Nanobody substitutions against a Roseicella copper chaperone

Target, a copper chaperone from Roseicella (possibly a single domain of it): MVRFKVGNMRCGGCARAVTAALRSVDPKAEVHVDLARREISVESWTSDDRLSHALRNAGFEGQRLAA

Starting nanobody, numbered sequentially along the chain: QVQLQESGGGLVQAGGSLRLSCAASGGPLSTYLGAWFRQAPGKAREFAAGITAAYGTTDYEDSVKGRFTISRDNAKNTMYLQMNSLKPEDTAVYYCAAKGYVISPDTGKDEEVIYWGKGTQVTVSS

Predicted complex (target, then binder):
């Protein structure tokens, strides 16, 4: 499981957009959103770099957090 | 570090069943994203079934959905693939895999790691 801080994820609509961006590179990704902390956790066979790139391409900042 | 060993492969007639086992040592399998991949002759290794660490959510490649069941026994540190209604197209080497994170001694940071088993042959005769 990889965790990201997504500082500009401010609302439920942003959370859905983040989830969709990650699932565009891995439709089987398991994504959990903590909107209050602006954090996500992801389980995916897609590399962490590709997940991070997908977030940036969708307009989100994604700082990887220590597991 | 984590070592994965598959067993349970073999020759079976179409319509038959097999149960593959993936025993882990060197770390608890329950903390890893788990999967079975398979590689048919002349093809790339492909995802067949997966099980998540956090919630144990399962997922399957469309061609095996409804026929294969992935599971994990944390007490035995073992992941399983129950394969029913086998078809000749299921003939492949089956690999278990575990994805997780370790602290790299070179960088001091968490780095993604994938552990692979050596594979077990499944052959389905028509």
């Amino acid at each position: 499981m990889v965790r990201f801080k997504v500082g500009n994820m401010r609302c439920g609509g942003c959370a859905r957009a983040v989830t969709a961006a990650l699932r565009s590179v891995d439709p089987k990704a398991e994504v959990h959103v903590d909107l209050a902390r602006r954090e996500i956790s992801v389980e995916s066979w897609t590399s962490d770099d590709r997940l991070s790139h997908a977030l940036r391409n969708a307009g989100f900042e994604g700082q990887r957090l220590a597991a | 570090q984590v070592q994965l060993q598959e067993s349970g492969g073999g020759l079976v007639q179409a319509g038959g069943s097999l149960r593959l086992s993936c025993a882990a040592s060197g770390g608890p399998l329950s903390t890893y994203l788990g999967a079975w991949f398979r590689q048919a002759p002349g093809k790339a290794r492909e995802f067949a079934a997966g099980i998540t660490a956090a919630y144990g959510t399962t997922d399957y490649e469309d061609s095996v959905k409804g026929r294969f069941t992935i599971s994990r026994d944390n007490a035995k540190n073992t992941m399983y693939l129950q394969m029913n209604s086998l078809k000749p197209e299921d003939t492949a080497v089956y690999y278990c895999a575990a994805k997780g994170y370790v602290i790299s001694p070179d960088t001091g940071k968490d780095e993604e790691v994938i552990y692979w088993g050596k594979g077990t042959q499944v052959t389905v005769s028509s």

All structures and effects on binding described here are computed predictions, with no experiment behind them.

1. The first candidate changes the binder's Tyr101 to Leu in CDR3, and predicted affinity decreases. The tyrosine lies against the target's Met1, Val2, Asp48 and Arg64 and hydrogen-bonds to Asp48. Leucine is shorter and cannot make that bond, which may explain why the complex is no longer modelled reliably. The starting design remains the parent sequence.

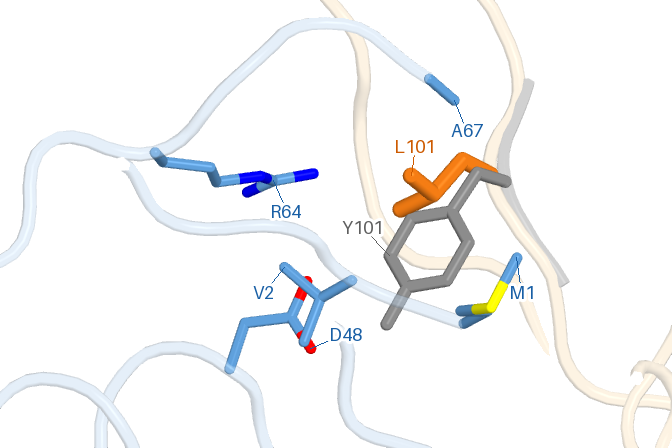
Tyr101 to Leu, with the old side chain in gray, the new one in orange and the target's Met1, Val2, Asp48, Arg64 and Ala67 in blue. Each close-up shows one of several predicted models, with close polar atoms joined by dashes; the description keeps to bonds found in a majority of the models.

2. Thr57 to Arg, in CDR2, leaves predicted affinity about the same. Threonine hydrogen-bonds to the target's Glu30, while arginine forms a salt bridge with it and bonds to the backbone of the target's Lys28. The cost of ordering and desolvating a long charged side chain may cancel the gain. Thr57 stays.

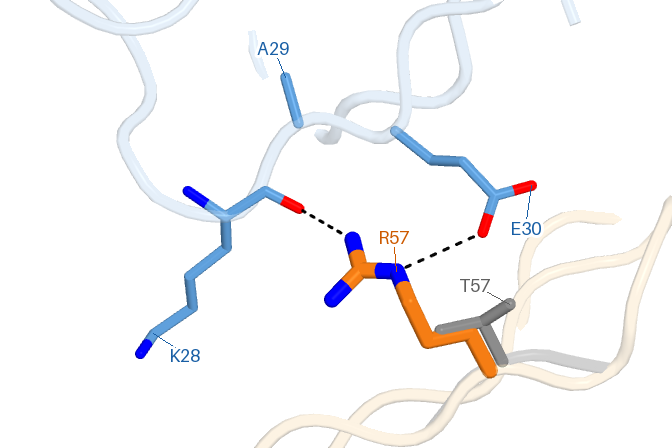
Thr57 to Arg beside the target's Lys28, Ala29 and Glu30.

3. With Glu112 to Leu in CDR3, the modelled interaction gets weaker. The glutamate touches the target's Ser47 and Asp48 and hydrogen-bonds to the Asp48 backbone. Leucine removes a close pairing of negative charges, but this candidate has no dependable binding mode, suggesting that the hydrogen bond outweighs the repulsion. Glu112 is kept.

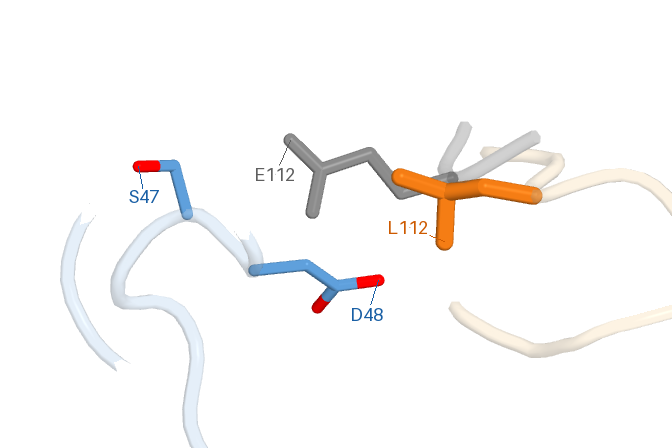
Glu112 to Leu near the target's Ser47 and Asp48.

4. Asp59 to Gln, in CDR2, increases predicted affinity. Aspartate forms a salt bridge with the target's Lys28; glutamine still rests against that lysine but hydrogen-bonds to its backbone. The longer, neutral amide can donate a bond, and a backbone partner may be a steadier anchor than a flexible lysine tip. This candidate becomes the parent sequence.

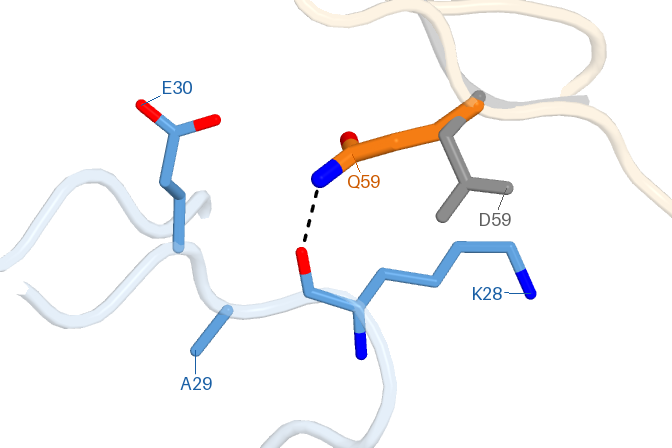
Asp59 to Gln with the target's Lys28, Ala29 and Glu30.

5. Tyr101 to Leu, now alongside Gln59, is disfavored by the calculation. The leucine only grazes the target's Met1, Asp48, Arg64 and Ala67, giving up the tyrosine's packing and its hydrogen bond to Asp48. It seems too small to fill the site, and the parent sequence is unchanged.

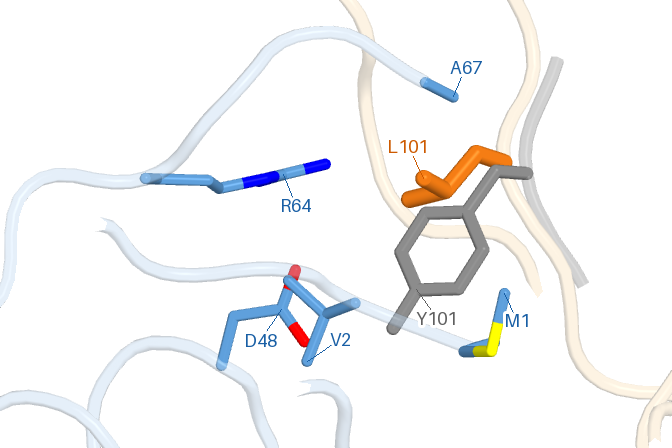
Tyr101 to Leu among the target's Met1, Val2, Asp48, Arg64 and Ala67.

6. Combining Thr52 to Gly with Tyr55 to Gly in CDR2 makes predicted affinity far lower. In the parent sequence, Thr52 sits against the target's Glu30 and Glu43, and Tyr55 against its His32. The glycines remove both side chains and probably loosen the loop, and the binder's placement becomes uncertain. This candidate cannot separate the two effects, and neither substitution is kept.

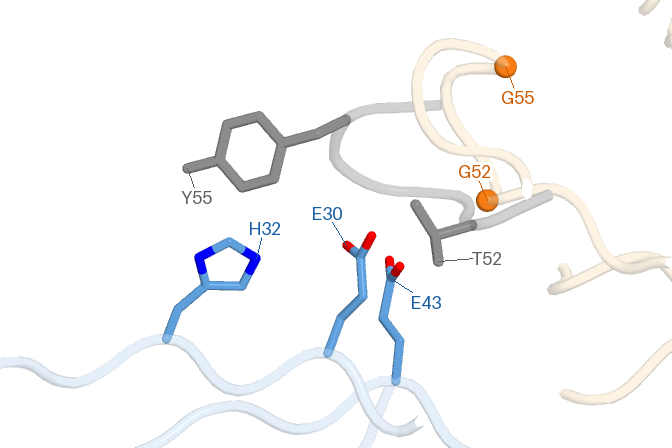
Thr52 to Gly and Tyr55 to Gly opposite the target's Glu30, His32 and Glu43.

7. Ile114 to Val, in CDR3, is predicted to be harmless but no improvement. Isoleucine leans on the target's Trp45, which the shorter valine hardly reaches. That particular contact apparently contributes little. The parent sequence retains Ile114.

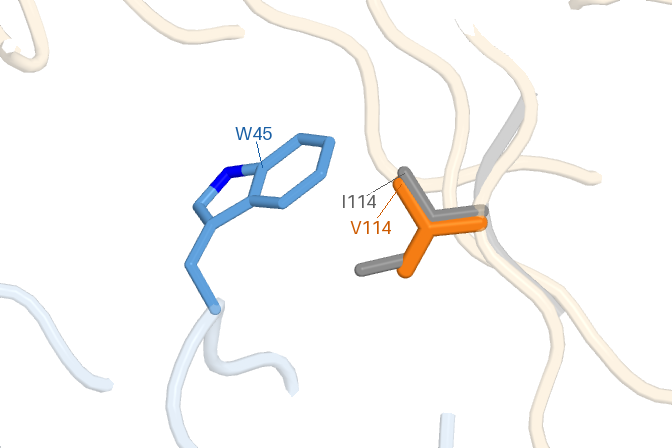
Ile114 to Val next to the target's Trp45.

8. After Thr52 to Arg, the modelled interaction gets much weaker. The threonine lies against the target's Glu30 and Glu43, so a positive charge looks complementary, yet no trustworthy complex emerges. Arginine is probably too large for this spot. The substitution is dropped.

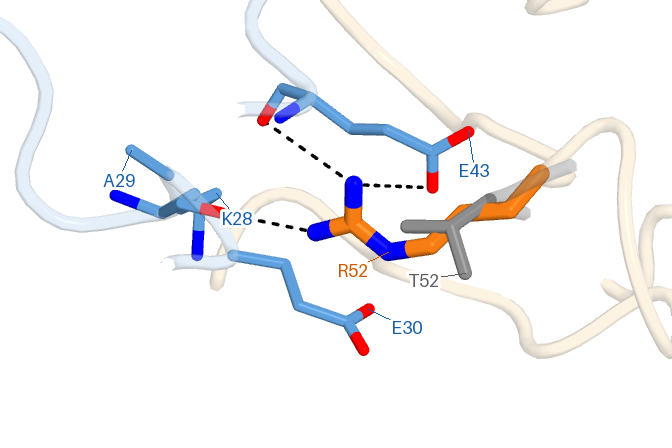
Thr52 to Arg with the target's Lys28, Ala29, Glu30 and Glu43.

9. Gly34 to Thr, in CDR1, is predicted to be helpful. Both residues make only marginal contact with the target's Trp45, so the contacts do not explain the gain. A β-branched residue may steady the backbone between the binder's Leu33 and Ala35, which both meet that tryptophan. Thr34 joins Gln59 in the parent sequence.

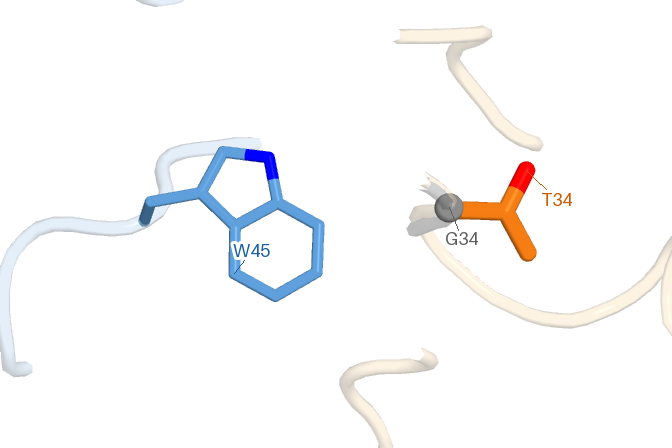
Gly34 to Thr near the target's Trp45.

10. For Leu33 to Phe in CDR1 together with Asp110 to Glu in CDR3, predicted affinity is lower. Phenylalanine meets the same target residues as leucine: Glu43, Ser44 and Trp45. Glu110 keeps its backbone bond to the target's Arg64 and its contact with the target's Ala67, but loses the hydrogen bond to the Ala67 backbone. The binder's Tyr60 gains a backbone bond to the target's Lys28. Either substitution could be responsible, and both are set aside.

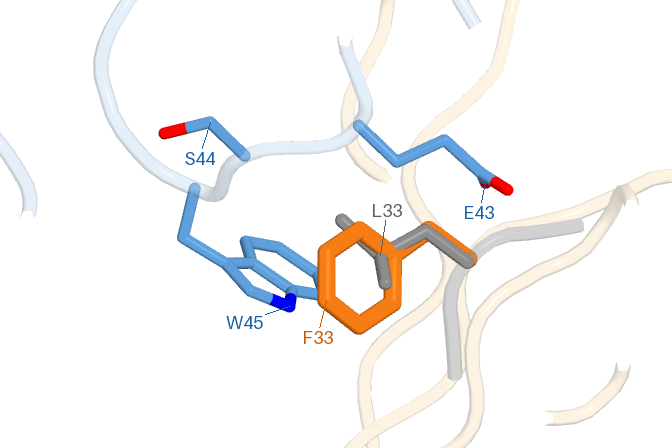
Leu33 to Phe against the target's Glu43, Ser44 and Trp45.

11. Leu33 to Phe on its own also decreases predicted affinity. Its partners are still the target's Glu43, Ser44 and Trp45, so the contacts offer no clear reason; the larger, rigid ring may fit less comfortably. This substitution could account for the previous result without any harm from Glu110. Leu33 stays.

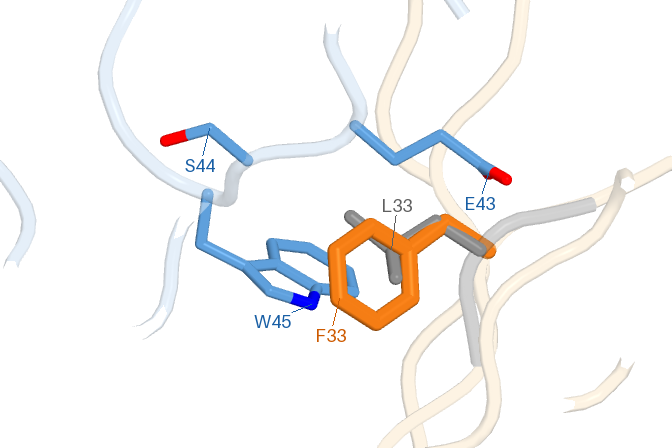
Leu33 to Phe alone, with the target's Glu43, Ser44 and Trp45.

12. Ala97 to Lys, at the base of CDR3, is predicted to be very harmful. The alanine's methyl group sits against the target's Trp45, and with lysine the calculation cannot settle on a complex. A long, charged side chain likely crowds the hydrophobic space that the tryptophan occupies. Ala97 is retained.

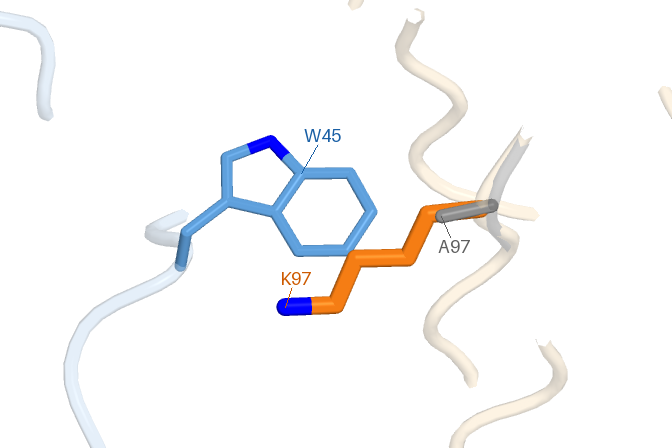
Ala97 to Lys laid onto the parent sequence's pose, beside the target's Trp45.

13. Thr52 to Gly alone weakens the modelled interaction. In the current parent sequence, threonine touches and hydrogen-bonds to the target's Glu30, whereas glycine merely brushes the target's Glu43. The binder's Tyr60 gains a backbone bond to the target's Lys28 without making up the loss. With both glycine and arginine disfavored, the position seems to suit a small polar side chain, and Thr52 stays.

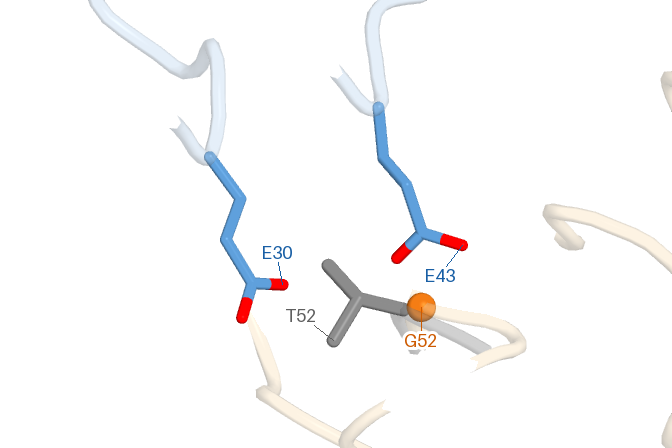
Thr52 to Gly near the target's Glu30 and Glu43.

14. Pairing Tyr55 to Trp in CDR2 with Lys99 to Ser in CDR3 sharply decreases predicted affinity. Tyr55 rests on the target's His32, while Lys99 runs along the target's Trp45 and hydrogen-bonds to the backbone of the neighboring Ser44 and Thr46. The candidate has no reliable docked structure. Serine is probably too short to stand in for lysine, but the bulkier tryptophan may also be at fault. Neither is carried forward.

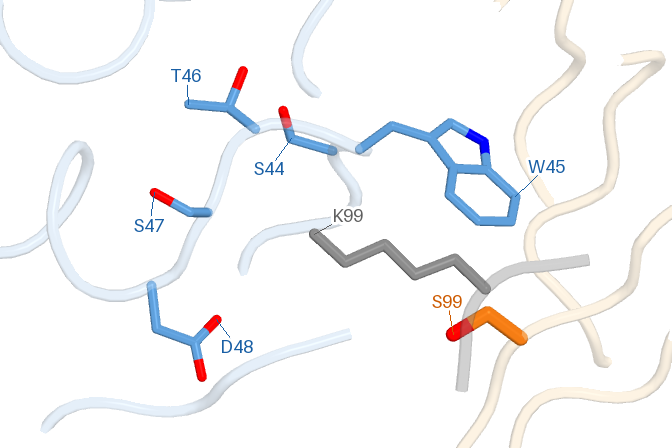
Lys99 to Ser beside the target's Ser44, Trp45, Thr46, Ser47 and Asp48.

15. When Gln59 to Asp restores the original residue, predicted affinity is lower. The salt bridge with the target's Lys28 returns, as does the backbone bond from the binder's Tyr60 to that residue, but glutamine's bond to the Lys28 backbone is lost. The preference for the amide thus holds with Thr34 present, and Gln59 remains.

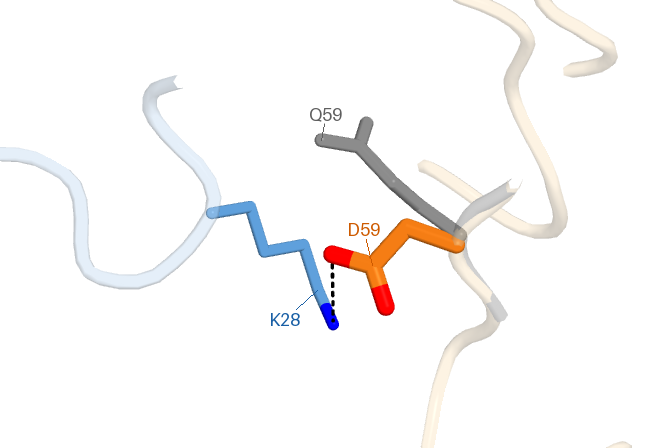
Gln59 to Asp next to the target's Lys28.

16. Asp110 to Phe, in CDR3, makes no real difference to predicted affinity. Phenylalanine keeps contact with the target's Ala67 but loses the hydrogen bonds to that residue and to the target's Arg64. Those bonds may be worth little at the target's C-terminal end, or the ring's packing may replace them. The parent sequence keeps Asp110.

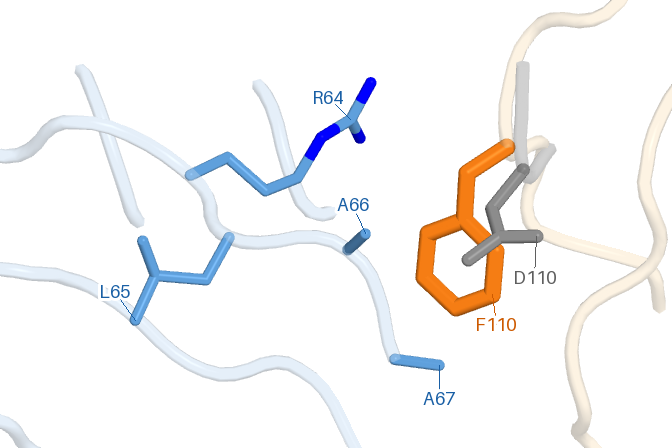
Asp110 to Phe along the target's Arg64, Leu65, Ala66 and Ala67.

17. Tyr101 to Leu combined with Glu111 to Tyr, both in CDR3, is favored by the calculation. Leu101 loses the hydrogen bond to the target's Asp48 and only skims its Met1, Val2, Arg64 and Ala67. Neither residue at binder position 111 has a lasting target contact. The neighbors shift, however: the binder's Asp110 trades its backbone bond to the target's Arg64 for a salt bridge, and the binder's Glu112 exchanges contact with the target's Ser47 for Val2. A rearranged loop may explain the gain. Leu101 alone was disfavored in earlier parents and Tyr111 is never tested alone, so the credit belongs to the pair, which is kept.

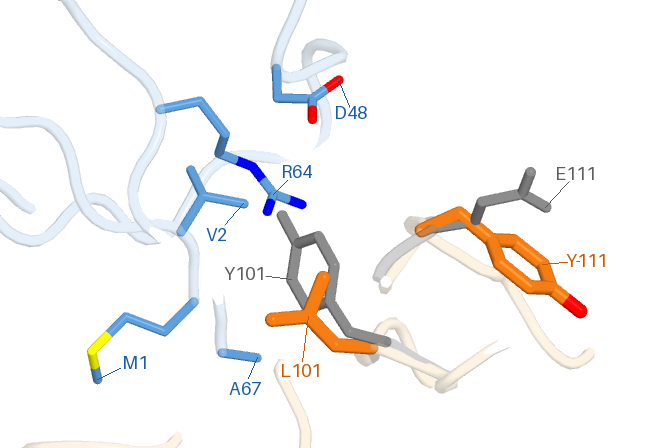
Tyr101 to Leu and Glu111 to Tyr, with the target's Met1, Val2, Asp48, Arg64 and Ala67.

Candidate 17 is the best design overall, carrying Gly34 to Thr, Asp59 to Gln, Tyr101 to Leu and Glu111 to Tyr. Its predicted affinity is far higher than the starting design's, and its interface is modelled with confidence.

Final sequence: QVQLQESGGGLVQAGGSLRLSCAASGGPLSTYLTAWFRQAPGKAREFAAGITAAYGTTQYEDSVKGRFTISRDNAKNTMYLQMNSLKPEDTAVYYCAAKGLVISPDTGKDYEVIYWGKGTQVTVSS

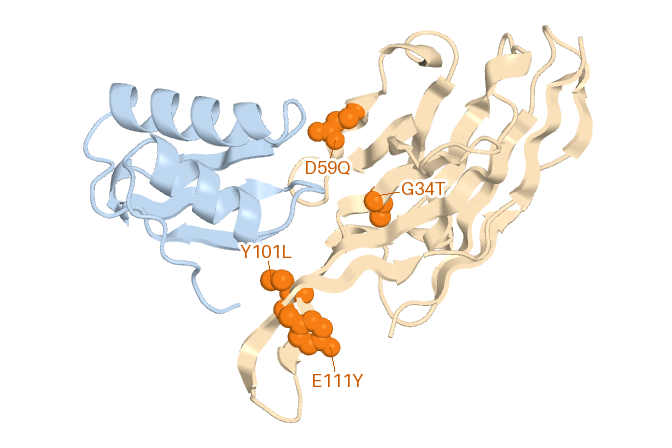
The final complex, with the target in pale blue, the binder in pale orange and the side chains that differ from the start as orange spheres.

The predictions favor a binder that encloses the target's Trp45 in a largely hydrophobic pocket, here formed by Leu33, Ala35, Phe37, Phe47, Ala97, Lys99 and Ile114. Binder position 97 appears to need a small residue, position 33 prefers leucine to phenylalanine, position 114 tolerates valine, and threonine is favored over glycine at 34. Lys99 also bonds to the target backbone on both sides of the tryptophan, though its contribution is not isolated.

The target's Lys28, Glu30 and Glu43 are best met with neutral hydrogen-bonding groups: the binder's Gln59 for the Lys28 backbone, Thr52 and Thr57 for Glu30, and the backbone of Ala53 and Ala54 for Glu43. The binder's Tyr55 covers the target's His32. In CDR3, the calculation favors keeping Glu112 for the target's Asp48 backbone and is permissive at position 110.

The changes to avoid are long charged side chains at binder positions 52 and 97, glycine at 52, leucine at 112, and Leu101 without Tyr111. Opposite charges alone are a poor guide here, since neither Arg57 nor Asp59 is predicted to outperform its neutral alternative.